# Side-chain replacements in a minibinder against a COQ10 START domain protein

The binder covers a largely nonpolar surface, bordered by charged and polar side chains, on a coenzyme Q-binding protein COQ10 START domain-containing protein from Chaetothyriales. Helices form one side of this surface, and strands and loops form the other. All structures and binding effects described here are computed rather than measured.

Target sequence: MSHTKVLPYSSAAVFKAVSDVAGYPNFLPFTISSNVKSRDPAGYPTRANLKVGYAKLGVEEDWESIVRCDPANGTIEAKSSEEHSNGLFEALSTKWHIAPSESAGGSTAVKLDVVVKFRNPVYDQMFAQVEGKVASTMISAFEKRVEELDQKHRL

Starting binder sequence: SLKILYKIQKILYKILQELIKLILSVPDDDDEENEKKRAKYAESFLVAMILAHRVDKAIEEEEAKQ

Co-folded model of the target and the binder:
Amino acid sequence: MSHTKVLPYSSAAVFKAVSDVAGYPNFLPFTISSNVKSRDPAGYPTRANLKVGYAKLGVEEDWESIVRCDPANGTIEAKSSEEHSNGLFEALSTKWHIAPSESAGGSTAVKLDVVVKFRNPVYDQMFAQVEGKVASTMISAFEKRVEELDQKHRL
Amino acid sequence: SLKILYKIQKILYKILQELIKLILSVPDDDDEENEKKRAKYAESFLVAMILAHRVDKAIEEEEAKQ
């Protein structure tokens, strides 16, 4: 499933916000923690353990993501490790495509590709009904994050 | 007991169905209150799914005992 939006910020600023996996709990609505386990030579995350849910009730699910950040092509890919086999997800993969917008100078075209498979297929049917709204909410959260960072680091 | 677990599972599935309706009901606009609703409902949906998954596993374990 693919979702697109044009954001009124530079592609570098958007890429920075999306690739900062360790910072996700600060602004994503359901992220309890994000622990980057390893980084590539450029400092981008390559493995992270993410935990989502509502910590006050002990309602949580975690998994390891294998991450690949490619700033030259404007892509950030994350997919669940097969080693985390008894959780809610059978497979979870996201791929961000971030490029300058052709239609609005100084803006960025963002594409989010999501592949999700739950271990219980009842959840696949339920999630499919709202997947577009959830993805849109995620993109909006990143846009707000970029706005916050832009206000603090104006050039 | 297994009987209680099945009742809880049905309730959680109903809650998930109602959350789907709530998620779809929020307008796609830039209103700050609607942004908060979208985030809240998505969080609640994820939480309900995690709970439902845990109940599914508890049912499987109890069925294995007979």

The binder has 66 residues and presents two helices joined by a loop. The first helix lies along the target's helical stretch from Val122 to Lys133, while the second also reaches the strands and loops. Each design is built on, and compared with, the working design, meaning the best so far.

## Design 1: Phe45Val

For the Phe45Val variant, the predicted binding affinity declines. In the binder's second helix, Phe45 rests against target Met126, Phe127 and Val130, whereas valine makes no lasting contact. Valine is also hydrophobic, so the likely problem is reach. The starting sequence remains the working design.

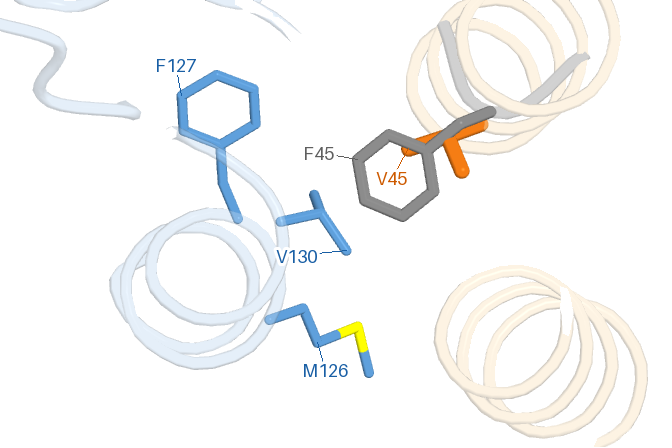
Phe45Val beside target Met126, Phe127 and Val130, with the old side chain gray, the new one orange and target residues blue. Only one of the repeated predictions is pictured each time, with dashes for its possible hydrogen bonds; the text follows the consensus of the predictions, so the two can differ.

## Design 2: Glu43Gly and Lys57Arg

Relative to the working design, Glu43Gly and Lys57Arg together make the predicted interaction stronger. Both lie in the second helix. Glu43 sits against target Phe30, which glycine only grazes, and binder Val47 takes over from Leu46 in contacting that ring. Lysine and arginine at position 57 both just brush target Asn86. Removing a carboxylate from an aromatic surface may help, but neither replacement is tested alone. Both enter the working design.

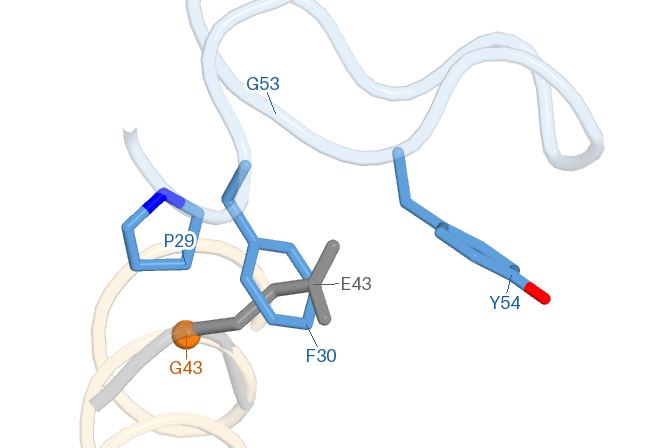
Glu43Gly with target Pro29, Phe30, Gly53 and Tyr54.

## Design 3: Glu35Arg and Leu46Pro

Glu35Arg and Leu46Pro render the binder far less potent at binding the target in the model. Arginine turns a salt bridge with target Lys144 into a close approach of like charges. Proline loses the contact of Leu46 with target Val52 and, lacking an amide hydrogen, may distort the second helix. Either replacement could be responsible, and neither is kept.

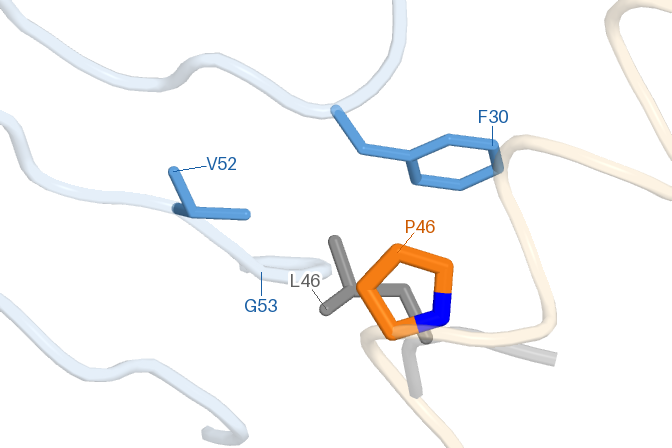
Leu46Pro with target Phe30, Val52 and Gly53.

## Design 4: Lys40Ile

For the Lys40Ile variant, the computed affinity holds steady. Both side chains only skim target Phe30 from the second helix, so the added hydrophobicity probably finds little to bury. Lys40 stays.

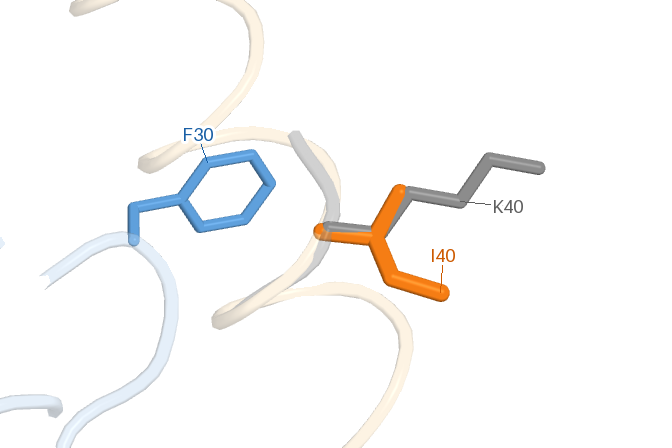
Lys40Ile with target Phe30.

## Design 5: Ile50Ala

Relative to the working design, Ile50Ala makes the modelled interaction weaker. Ile50 of the second helix spans target Val59, Glu60 and Glu61, but alanine reaches only Glu61. Binder Leu46 also leaves target Val52. A new salt bridge from binder Arg54 to target Glu61 apparently cannot offset the lost packing, and Ile50 is retained.

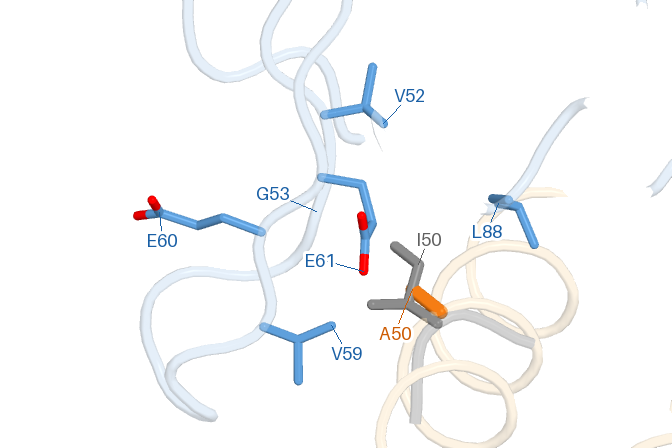
Ile50Ala with target Val52, Val59, Glu60 and Glu61.

## Design 6: Leu16Asn and Val47Ala

Leu16Asn and Val47Ala are predicted to render the binder much less potent at binding the target. In the first helix, asparagine still meets target Met126, but offers a polar amide to a nonpolar partner. In the second, alanine keeps target Val59 and touches Tyr54, while giving up Phe30 and Gly53. Both replacements reduce hydrophobic bulk, though this design cannot separate their effects. The pair is discarded.

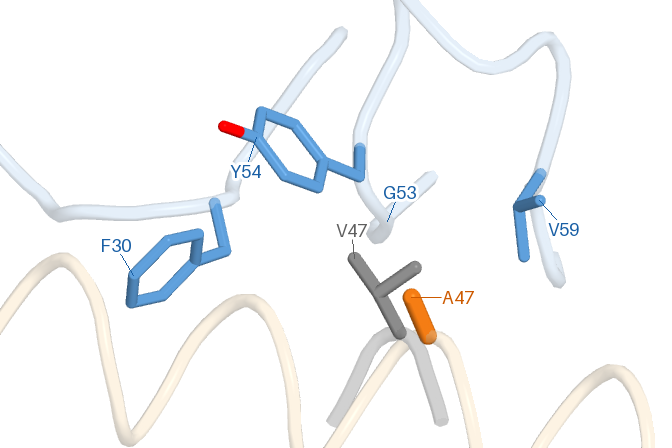
Val47Ala with target Phe30, Gly53, Tyr54 and Val59.

## Design 7: Asp56Glu

For the Asp56Glu variant, the expected affinity is essentially unchanged. Asp56, late in the second helix, hydrogen-bonds to target Asn120 and Tyr123. The longer glutamate loses the bond to Tyr123 but keeps the one to Asn120 and lies against that residue, perhaps an even exchange. Asp56 stays.

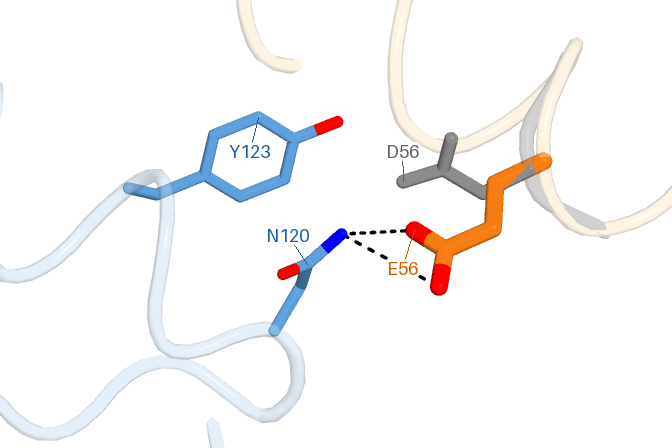
Asp56Glu with target Asn120 and Tyr123.

## Design 8: Met49His

Relative to the working design, Met49His weakens the predicted interaction. Histidine preserves the contacts of this second-helix position with target Leu88 and Phe118, and adds Tyr123. However, binder Phe45, one turn away, loses its hold on target Met126, Phe127 and Val130. A rigid, polar ring may fit this hydrophobic area less well than flexible methionine, unsettling its neighbor. Met49 is retained.

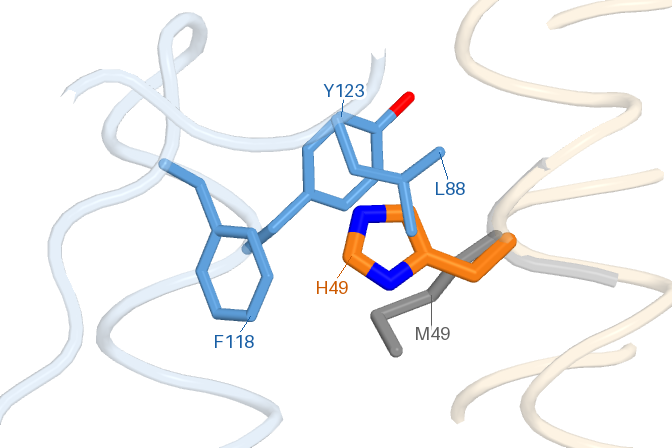
Met49His with target Leu88, Phe118 and Tyr123.

## Design 9: Ile50His

Ile50His renders the binder less potent at binding the target, according to the prediction. Histidine keeps target Glu61 and reaches Trp63 and Leu88, but abandons Val59 and Glu60, while binder Leu46 again leaves target Val52. Alanine loses these same contacts, suggesting that the branched, nonpolar shape of isoleucine matters more than size alone. Ile50 stays.

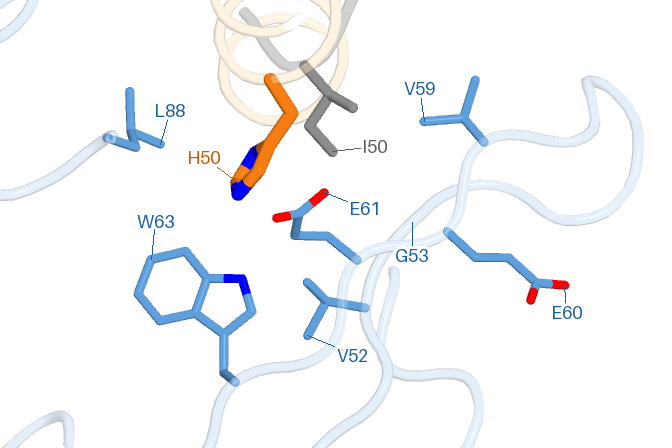
Ile50His with target Val59, Glu60, Glu61, Trp63 and Leu88.

## Design 10: Val47Ala

For the Val47Ala variant, the modelled affinity declines. Alanine holds target Val59 but loses Phe30 and Gly53, and binder Arg54 loses its hydrogen bond to the backbone of target Gly58. Valine appears to be needed to bridge these surfaces. The decline is smaller than in design 6, implying that Leu16Asn adds its own penalty there. Val47 is kept.

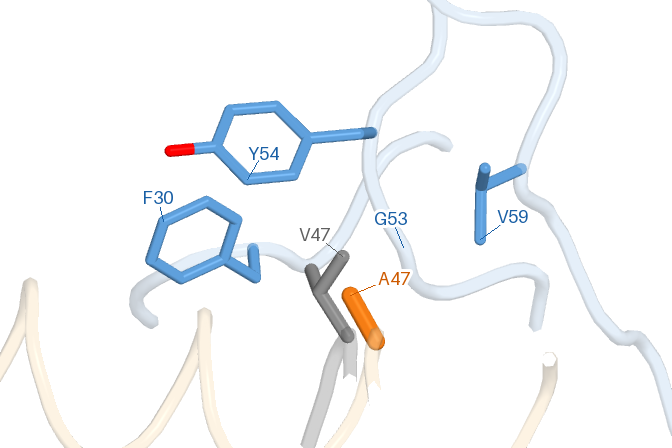
Val47Ala with target Phe30, Gly53, Tyr54 and Val59.

## Design 11: Ile23Leu

Relative to the working design, Ile23Leu makes the computed interaction neither stronger nor weaker. Near the end of the first helix, both isomers lie against target Val130 and Lys133, so the position of the branch seems unimportant. Ile23 stays.

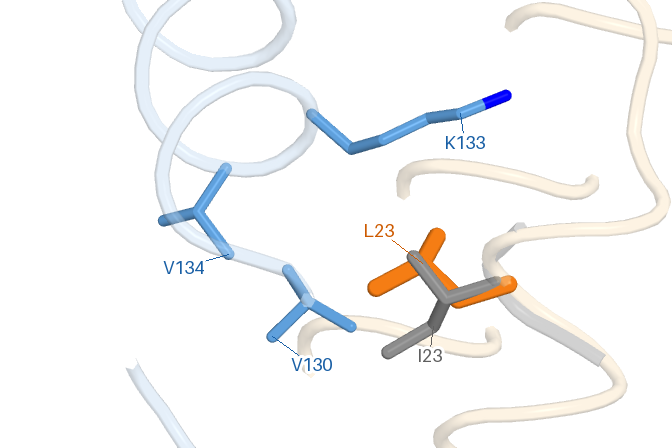
Ile23Leu with target Val130, Lys133 and Val134.

## Design 12: Arg38Val

Arg38Val renders the binder neither more nor less potent in the model. Arg38 of the second helix makes only glancing contact with target Thr137, while valine settles against target Lys133. Elsewhere, binder Glu32 gains a salt bridge with target Lys144, and binder Phe45 loses target Val130. These shifts may cancel, and Arg38 is retained.

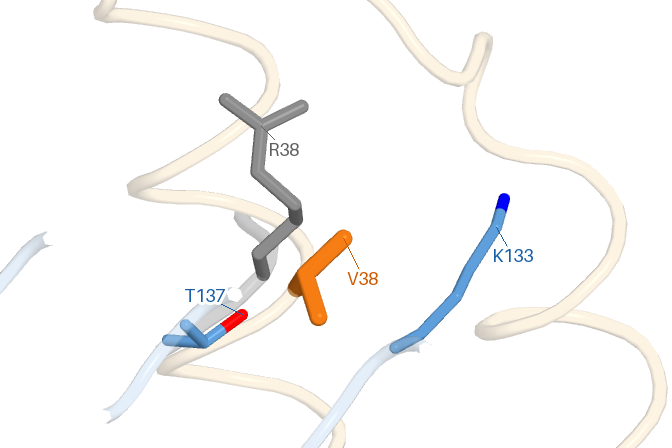
Arg38Val with target Lys133 and Thr137.

## Design 13: Ala52Met

For the Ala52Met variant, the predicted affinity falls. Ala52 of the second helix sits against target Tyr123 and hydrogen-bonds to it through the binder backbone. Methionine still touches the ring but loses that bond, and binder Tyr13 loses both its contact with Tyr123 and its hydrogen bond to target Asn120. The larger side chain probably crowds this junction. Ala52 stays.

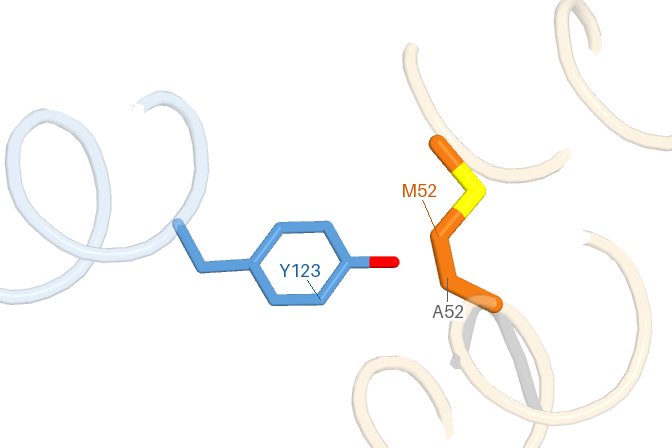
Ala52Met with target Tyr123.

## Design 14: Glu35Tyr

Relative to the working design, Glu35Tyr makes the predicted interaction stronger. Early in the second helix, the salt bridge to target Lys144 gives way to a ring lying across target Thr137, Ser140, Ala141 and Lys144. Binder Asp28 also gains a hydrogen bond to target Ser136, and the backbone of binder Leu24 gains one to target Lys133. Covering this helical face plausibly contributes more than an ion pair that competes with water. Glu35Tyr joins the working design.

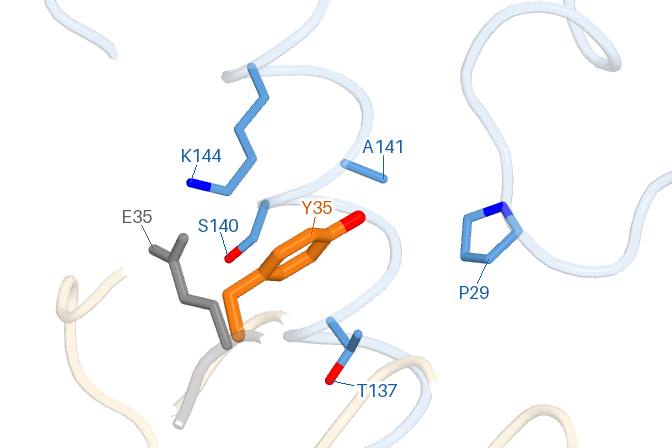
Glu35Tyr with target Thr137, Ser140, Ala141 and Lys144.

## Design 15: Ile23Phe

Ile23Phe leaves the binder's expected potency about the same. Phenylalanine preserves the contacts with target Val130 and Lys133 and adds Val134, although binder Phe45 loses target Phe127. Taken with the leucine result, this suggests that the position accepts varied hydrophobic shapes without rewarding extra bulk. Ile23 is kept.

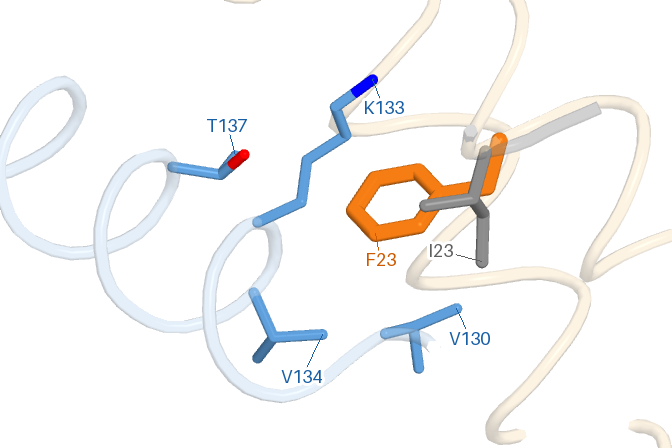
Ile23Phe with target Val130, Lys133, Val134 and Thr137.

## Design 16: Lys14Gln

For the Lys14Gln variant, the computed affinity holds steady. Neither side chain at this first-helix position makes sustained contact with the target, which probably explains why the charge is dispensable. Lys14 stays.

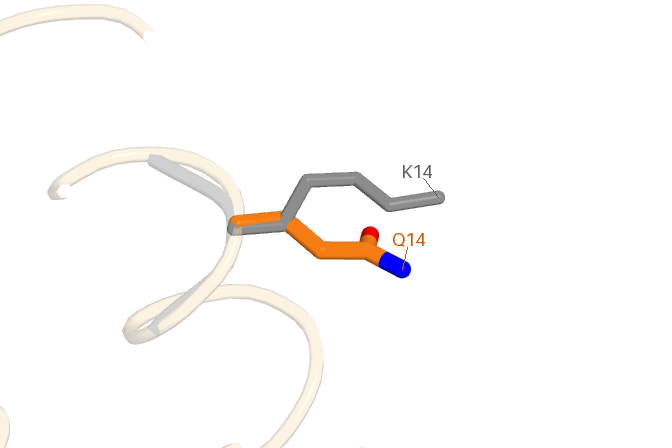
Lys14Gln, with no target residue close enough to be drawn.

## The resulting binder

The best overall is design 14, which carries Glu35Tyr, Glu43Gly and Lys57Arg. It is predicted to bind far better than the starting sequence, with a confidently modelled interface.

Final binder sequence: SLKILYKIQKILYKILQELIKLILSVPDDDDEENYKKRAKYAGSFLVAMILAHRVDRAIEEEEAKQ

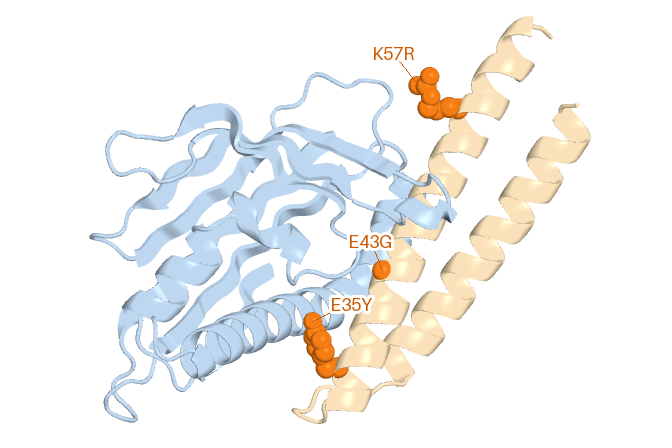
The final complex, with the target pale blue, the binder pale orange and side chains that differ from the start as orange spheres.

## What the target wants from a binder

The predictions favor a closely fitted hydrophobic core. On the binder, this means a large ring at position 45 for target Met126 and Phe127, flexible methionine at 49 for target Leu88 and Phe118, and branched aliphatic residues at 47 and 50 around target Val59. Leucine at 16 also appears useful against target Met126. Binder position 52 is best left small, preserving the junction where binder Tyr13 and Asp56 meet target Asn120 and Tyr123.

At the edge, the predictions favor tyrosine at binder position 35, covering the target helix from Thr137 to Lys144. Gly43 and Arg57 are supported only as a pair. Binder position 23 accepts several hydrophobic residues, 56 accepts either acid, and 14, 38 and 40 tolerate the replacements tried.

The changes to avoid, by these predictions, are shrinking binder residues 45, 47 or 50, placing histidine at 49 or 50, and crowding position 52. Proline at 46 and a positive charge facing target Lys144 are also suspect, although they are tested only together.